# A minibinder on the surface of a bacterial dUTPase

The surface covered by this 92-residue minibinder belongs to deoxyuridine 5'-triphosphate nucleotidohydrolase (dUTPase) from Wolinella succinogenes. It comprises a short helical stretch and neighbouring strands and loops, where exposed leucines lie among small residues, with an arginine and a few hydroxyl groups adding polarity. The binder meets it mainly through its third and fourth helices.

Target sequence: MSELKKMKIRLLKLHPNAVIPAYQSAGAAGFDLCCVESLEIPPLGRALVSTGLALALEEGYELQIRPRSGLALKHGITVLNTPGTVDSDYRGEIKVILINLGAESFSIQAGDRIAQGVVSRLSIAELCEVESLDETARGAGGFGSTGKS

Starting binder sequence: GGFSFSKNISKKEFVSKFKRLAGDEDKKLAEKLGKAMYKAHDKNKGSKSLKKLIAAIHKAAAKVFEENGINDRLAEALMRFLAAILQALQAQ

Computed backbone of the complex, before any changes:
């Protein structure tokens, strides 16, 4: 049985209540992010929540901040700017913007798992300007704002 | 680009907007979610409370997941969709 190679990521605790993240299972795509503070988020409210952590990602990687499915489905709590991107050269505290789309106020306590972090490899593009593009079955009819929807 | 949303949105357009956020993830479940959410939206679109409207749509989607199994990517798409609807309606 071959052993999977793990990326080492340097981590700094910025708060005594910071929790070192762990994957909840061998197959989990993300590790849990825990808050260092207690607060309440009213319906349709948002909060900027501190994790007390800073990470040093290797160049070519990002950390995506994603919601926990259980909080989303049971309580209507999500990460407002999901997937949030933490760039490889960012050394500040990782903070999570939570929004409460549920009908009831939601309380978090210090140490609660409020989001997950997913380490992802980037593909870096070299953009080459051309005069025209080839036709496809899709053509220019993709998603996005065209002003015609 | 910007997300547009009208309380008088058609079923077809509503479902289509959700499916764009869902992408290629489990198209059958995405269709069920879109339709269930539209039904809740249509029933509640006259409400003066955005909380009640958003909560009704969320509850309808959560029930579909309960009955058909949870898909984490679709759950994320659901929450992004709800946040976008809220933001669009608050700007009106």
């Amino acid at each position: 049985m071959s052993e999977l190679k793990k990326m080492k990521i340097r981590l700094l605790k910025l708060h005594p209540n910071a929790v070192i993240p762990a994957y909840q299972s061998a197959g989990a795509a993300g590790f849990d992010l825990c808050c260092v503070e207690s607060l309440e988020i009213p319906p349709l409210g948002r909060a900027l929540v501190s994790t007390g952590l800073a990470l040093a990602l290797e160049e070519g990687y990002e950390l995506q901040i994603r919601p926990r499915s259980g909080l989303a489905l049971k309580h209507g709590i999500t990460v407002l700017n999901t997937p949030g991107t933490v760039d490889s050269d960012y050394r500040g505290e990782i903070k999570v913007i939570l929004i409460n789309l549920g009908a009831e106020s939601f309380s978090i306590q210090a140490g609660d798992r409020i989001a997950q972090g997913v380490v992802s490899r980037l593909s870096i593009a070299e953009l080459c300007e051309v005069e025209s593009l080839d036709e496809t079955a899709r053509g220019a009819g993709g998603f996005g704002s065209t002003g015609k929807s | 680009g910007g997300f547009s949303f009208s309380k008088n949105i058609s079923k077809k357009e509503f479902v289509s907007k959700f499916k764009r956020l869902a992408g290629d993830e489990d198209k059958k479940l995405a269709e069920k979610l879109g339709k269930a959410m539209y039904k809740a939206h249509d029933k509640n679109k006259g409400s003066k409370s955005l909380k009640k409207l958003i909560a009704a749509i969320h509850k309808a989607a959560a029930k579909v997941f309960e009955e058909n199994g949870i898909n984490d990517r679709l759950a994320e798409a659901l929450m992004r969709f709800l946040a976008a609807i809220l933001q669009a309606l608050q700007a009106q």

All structures and binding outcomes described here are computed, and none is measured. Each candidate is made from, and compared with, the best design so far, called the reference. Its edits are carried forward only if it ranks higher.

## Helix 3 and the target's loops

The first candidate combines K51N and A55F in helix 3. With the reference as the baseline, the pair lowers predicted affinity. Binder K51 rests against target P43 and L44, whereas the shorter asparagine reaches only L44. Binder A55 touches target A103, and phenylalanine extends that contact to L44, L101 and G102. A broader contact therefore does not ensure a better design, although the loss cannot be assigned to either edit.

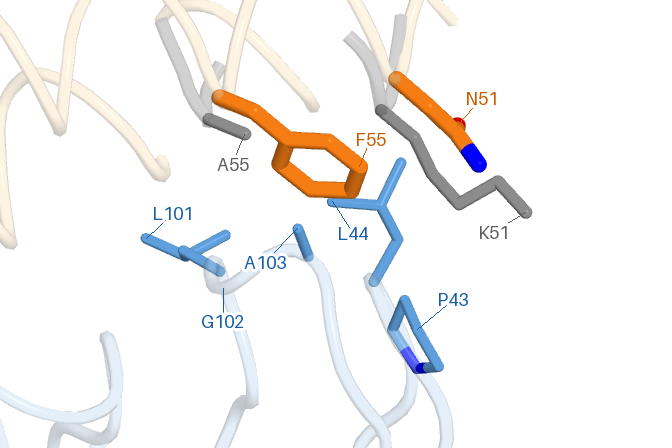
K51N and A55F beside target P43, L44 and L101 to A103, with old side chains in gray, new ones in orange and target residues in blue. Dashes in these pictures mark polar contacts in a single prediction; the text counts only contacts that most of the models share.

## The inner face of helix 4

According to the structural model, E76S greatly decreases binding to the target. Binder E76 forms a salt bridge with target R66, hydrogen-bonds to T82 and lies against P67. With serine, the model yields no reliable placement. A short, neutral side chain presumably cannot replace a carboxylate that reaches the arginine.

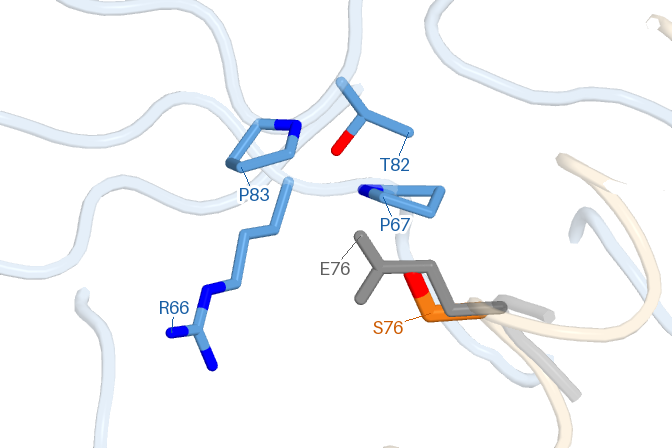
E76S with target R66, P67, T82 and P83.

The next edit is L82F, and the binder's predicted hold on the target becomes much looser. Binder L82 only grazes target L101, and the phenylalanine variant has no dependable bound arrangement. So light a contact does not explain the loss, though the rigid ring may disturb packing at the interface or within the binder.

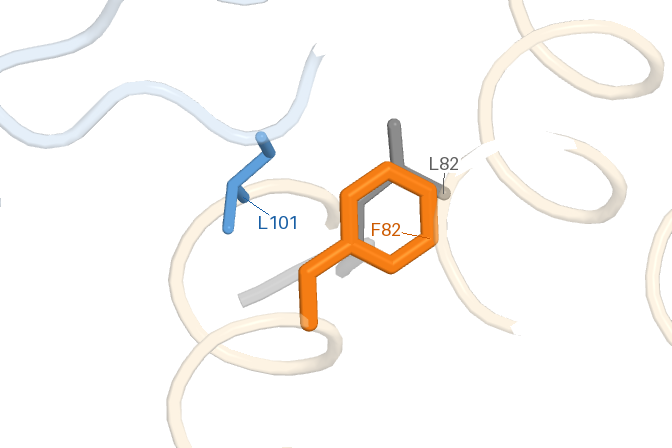
L82F with target L101.

## Around target L73

As a result of F65L, in helix 3, predicted affinity is gained. Both the old phenylalanine and the new leucine lie against target L73, so the partner is unchanged. The smaller, more flexible side chain may fit it more comfortably while keeping the contact hydrophobic. F65L is carried forward in the new reference.

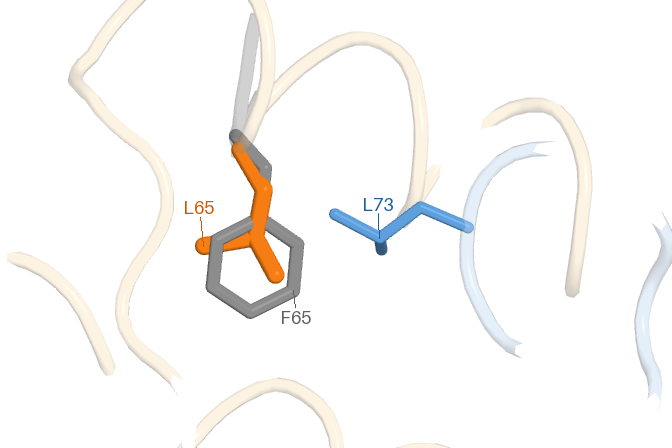
F65L with target L73.

Modeling suggests that, upon A75Y, the binder loses much of its affinity. Binder A75, in helix 4, sits against target S69 and L73, while the tyrosine variant cannot be positioned with confidence. A likely reading is that the two proteins approach closely here, leaving room for a methyl group but none for a phenol ring.

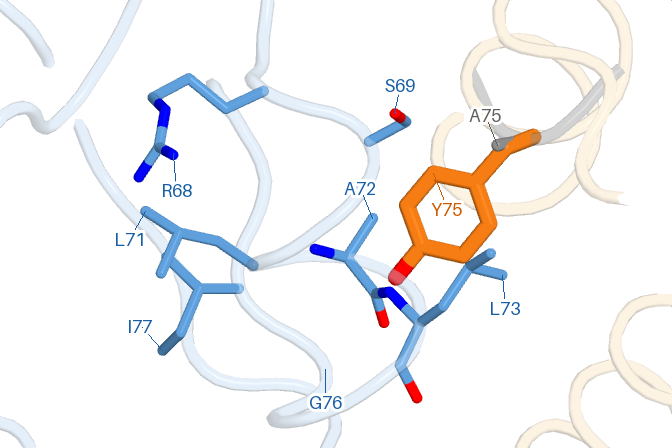
A75Y, laid onto the earlier design's pose, with target R68, S69, L71 to L73, G76 and I77.

## The target's A103 loop and the binder's N-terminus

Should A55M be made, recognition of the target is expected to deteriorate sharply. Methionine at this helix 3 position touches target A103, just as alanine does. The contacts leave the result unexplained, but a long, flexible chain that finds no new partner may be costly to accommodate.

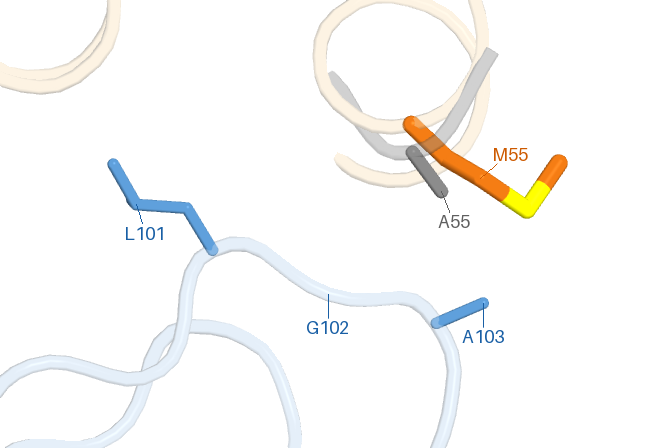
A55M with target L101, G102 and A103.

Relative to the reference, G1Y keeps predicted affinity at baseline. The binder's first residue lies in a loop and makes no lasting contact with the target as either glycine or tyrosine, so the ring apparently has nothing to engage.

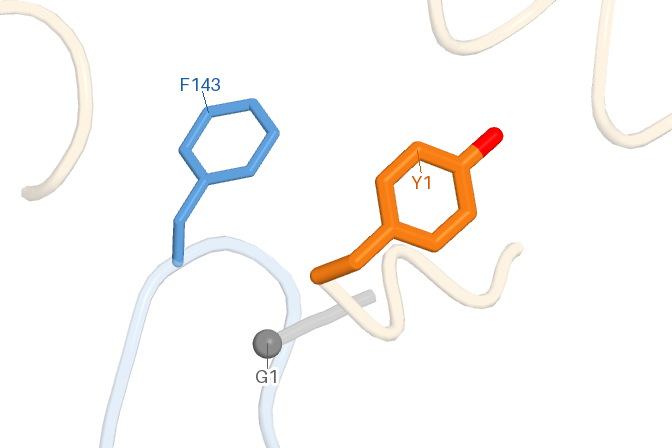
G1Y with target F143.

## Helix 3 and the patch around target R66

According to the structural model, A55T together with E76N decreases binding. Threonine at binder position 55 touches target G102 as well as A103. Asparagine at position 76 keeps contact with target P67 but gives up the salt bridge to R66 and the hydrogen bond to T82. A close approach between like charges, binder R73 and target R66, also disappears, without offsetting the loss. The missing carboxylate is a plausible cause, given E76S, but this candidate does not isolate it.

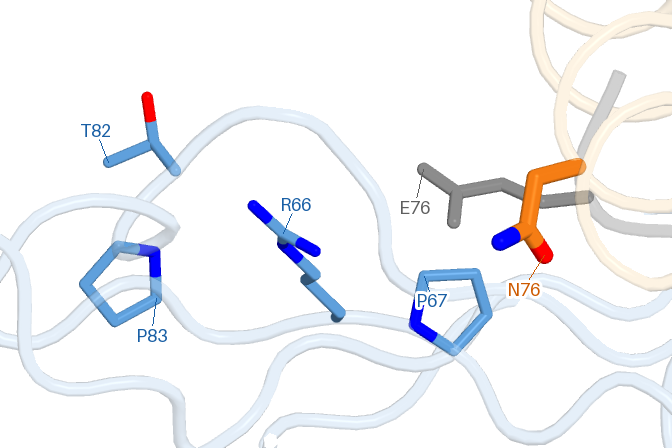
E76N with target R66, P67, T82 and P83.

When L50M is paired with E76N, the modeled hold on the target is far looser. In helix 3, binder L50 only brushes target L44, and methionine makes fuller contact with it. Binder N76 merely skims target P67 and S69, again without the salt bridge or hydrogen bond, and binder R73 again loses its proximity to target R66. The added hydrophobic contact does not appear to replace the polar ones, though each edit's share is unknown.

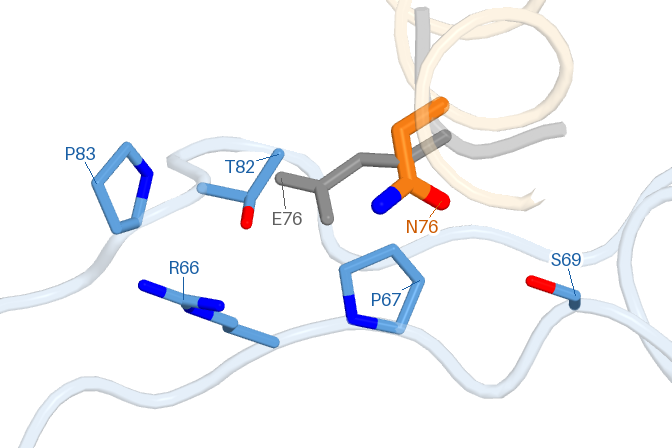
E76N with target R66, P67, S69, T82 and P83.

## Helix 3, from target P43 to A72

As a result of L21F and K51V, the binder gains computed affinity. Binder position 21, in helix 1, has no persistent target contact before or after. At position 51, valine retains lysine's contacts with target P43 and L44 and adds A103. A compact hydrophobic group plausibly suits these nonpolar partners better than a long, charged one, but F21 could also contribute through the binder's fold. Both edits enter the reference.

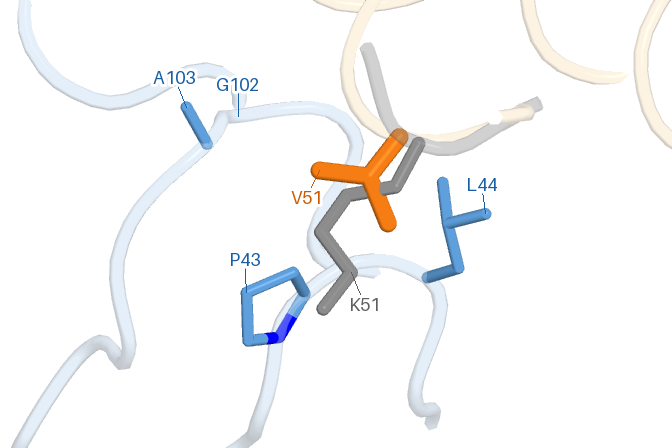
K51V with target P43, L44, G102 and A103.

Modeling suggests that H58L costs the binder affinity. Binder H58 hydrogen-bonds to the backbone of target A72 and lies against G76. Leucine cannot form that bond and makes only glancing contact with target A72, G76 and L101. This site seems to favor a side chain able to satisfy a backbone polar group.

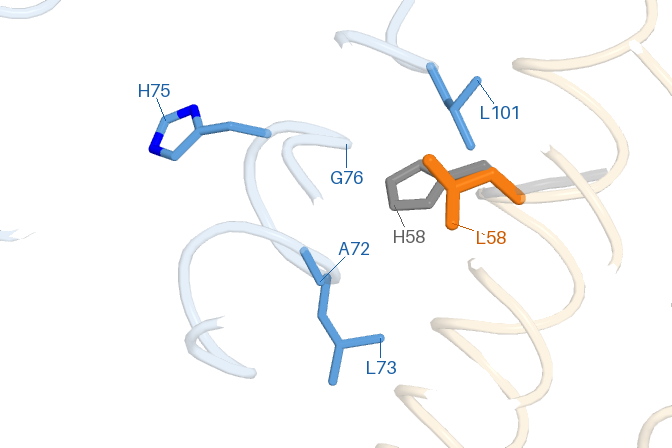
H58L with target A72, L73, H75, G76 and L101.

## Around target L80

Should A83W be made, predicted recognition of the target deteriorates. Binder A83, in helix 4, scarcely reaches target L80 and L101. Tryptophan settles against both and against I99, while binder V51 loses contact with target A103. The indole may be too large to sit here without straining the fit.

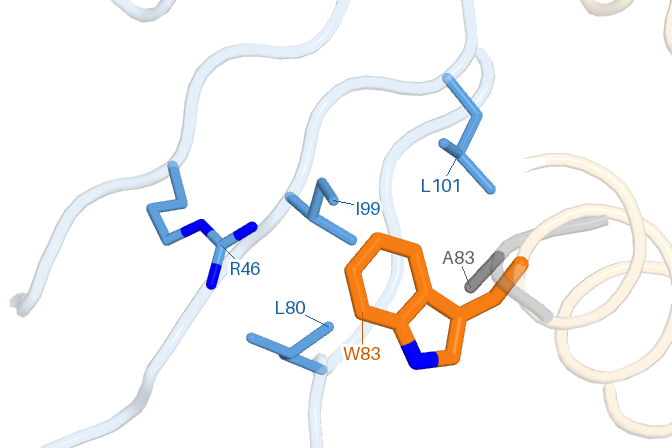
A83W with target R46, L80, I99 and L101.

With the reference as the baseline, A83V raises predicted affinity. Valine turns alanine's marginal approach to target L80 into a definite contact. Elsewhere, binder A55 gains target G102, and binder L82 gains target L101. The contact between binder V51 and target A103 vanishes here too, so its loss alone is unlikely to explain the tryptophan result. A modest increase in volume seems to suit this hydrophobic site, and A83V joins the reference.

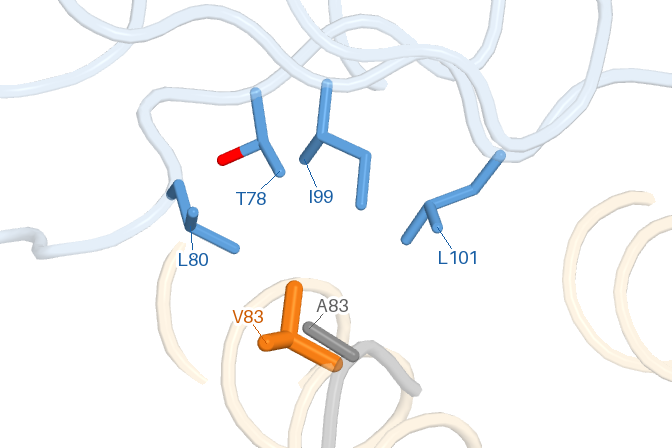
A83V with target T78, L80, I99 and L101.

## Polar contacts at target A72 and R66

According to the structural model, H58W leaves binding essentially unaffected. Tryptophan preserves histidine's hydrogen bond to the target A72 backbone and its contact with G76, and adds target K74, H75 and G102. Set beside H58L, this suggests that a ring bearing a hydrogen-bond donor matters more than extra surface. The reference keeps H58.

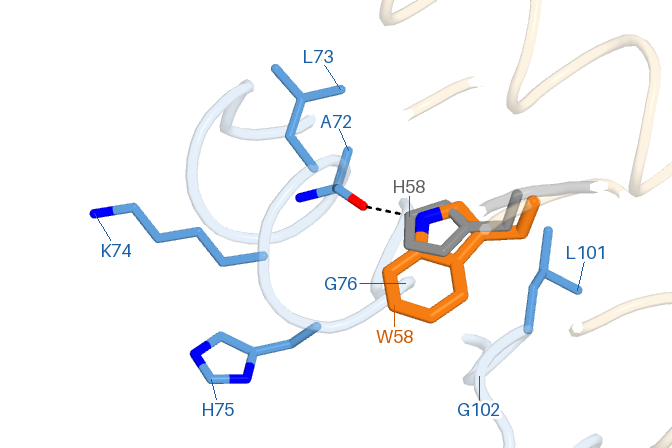
H58W with target A72 to G76, L101 and G102.

The edit E76T makes the binder's predicted hold on the target looser. Threonine retains glutamate's contact with target P67 but loses R66 and T82, and binder A55 parts from target G102. Like serine and asparagine, threonine is polar but short and neutral, which suggests that polarity without reach or charge is insufficient here.

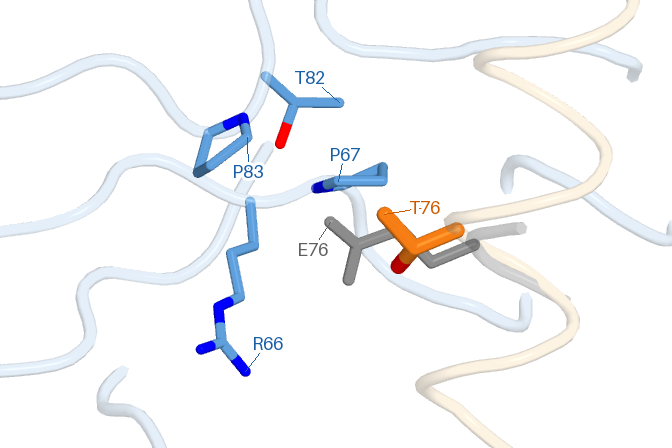
E76T with target R66, P67, T82 and P83.

## Loops of target and binder

As a result of A55N, predicted affinity is neither appreciably gained nor lost. Asparagine keeps alanine's contact with target A103 but not G102. Binder V51 regains target A103, while binder I54 loses target L44 and binder V83 loses target L80. These shifts may roughly balance, and the position appears to tolerate a short amide better than methionine. The reference keeps A55.

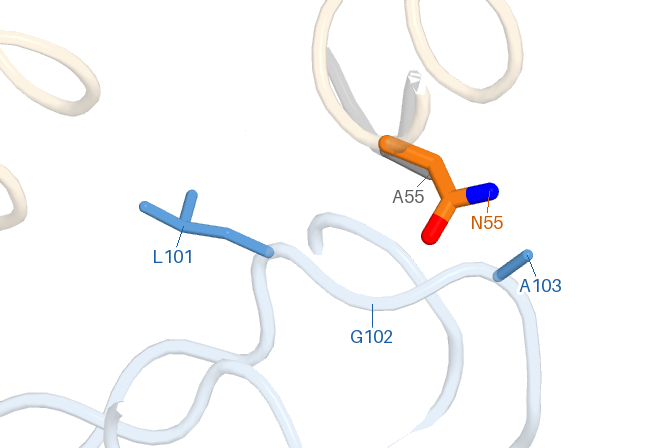
A55N with target L101, G102 and A103.

Modeling suggests that, upon G2N, the binder retains about the same affinity. Neither glycine nor asparagine at this loop position engages the target consistently, and the edit is not carried forward.

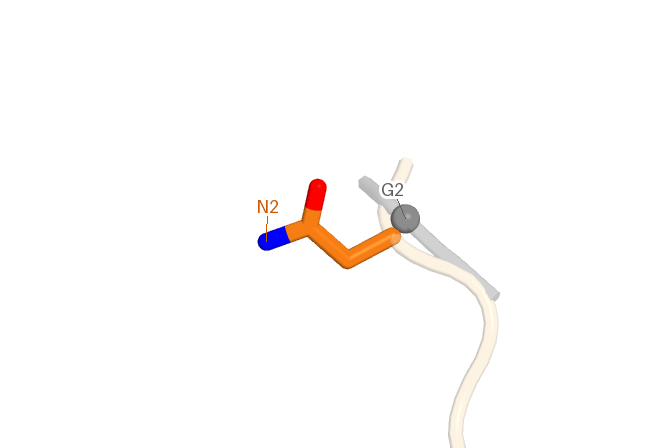
G2N, with no target residue near enough to be drawn.

## Helix 4 at target S69

Should D72T be made, recognition is expected to continue much as before. Binder D72 hydrogen-bonds to target S69, which threonine only brushes. Binder E76 also loses its hydrogen bond and contact with target T82, while keeping its salt bridge. Both hydrogen bonds therefore seem dispensable in this setting, pointing to the pairing with target R66 as the glutamate's main contribution. The reference keeps D72.

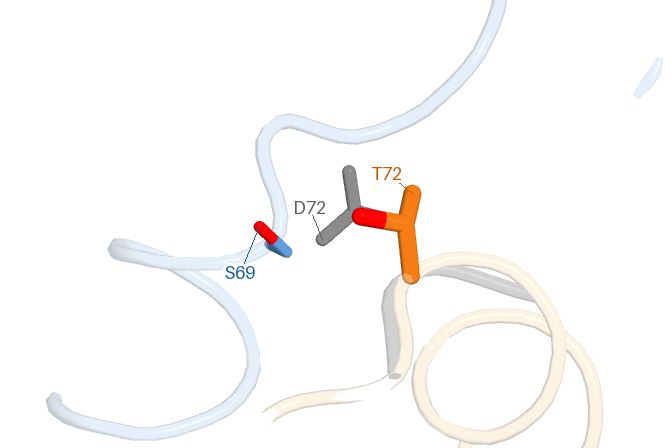
D72T with target S69.

## The interface as a whole

The best design of the series carries L21F, K51V, F65L and A83V. Its predicted binding is far better than that of the starting design, and its interface is modeled with confidence.

Final binder sequence: GGFSFSKNISKKEFVSKFKRFAGDEDKKLAEKLGKAMYKAHDKNKGSKSLVKLIAAIHKAAAKVLEENGINDRLAEALMRFLVAILQALQAQ

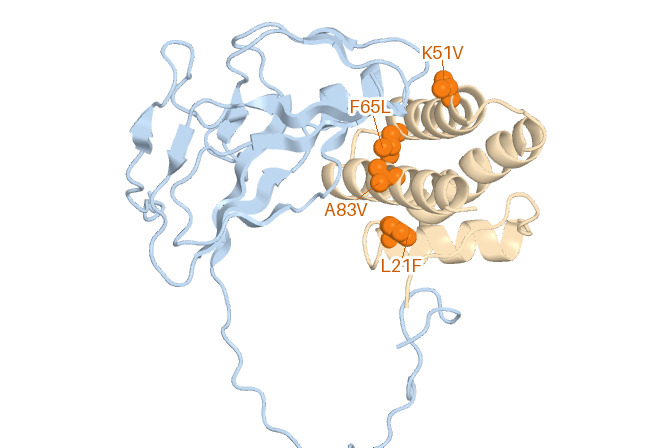
The final complex, with the target in pale blue, the binder in pale orange and side chains that differ from the start as orange spheres.

The predictions favor two polar anchors on the binder. One is a glutamate at position 76 that reaches target R66. The other is a hydrogen-bonding ring at position 58, histidine or tryptophan, facing the backbone of target A72.

Around these, they favor aliphatic side chains of moderate size: binder L65 against target L73, binder V83 against target L80, and binder L82 against target L101. Binder V51 fits this pattern beside target P43 and L44, although it is assessed only together with L21F. Binder I54, M79 and L86 extend the hydrophobic face, but no candidate probes their preferences. Alanine serves well at binder positions 75 and 55, with asparagine also tolerated at 55.

The edits examined at binder positions 1, 2 and 72 make little predicted difference. What the predictions disfavor is a short, neutral residue at 76, leucine at 58, methionine at 55, and bulky aromatic rings at 75, 82 or 83. On this surface, they reward side chains that fit the available space and preserve the polar anchors over those that simply touch more of the target.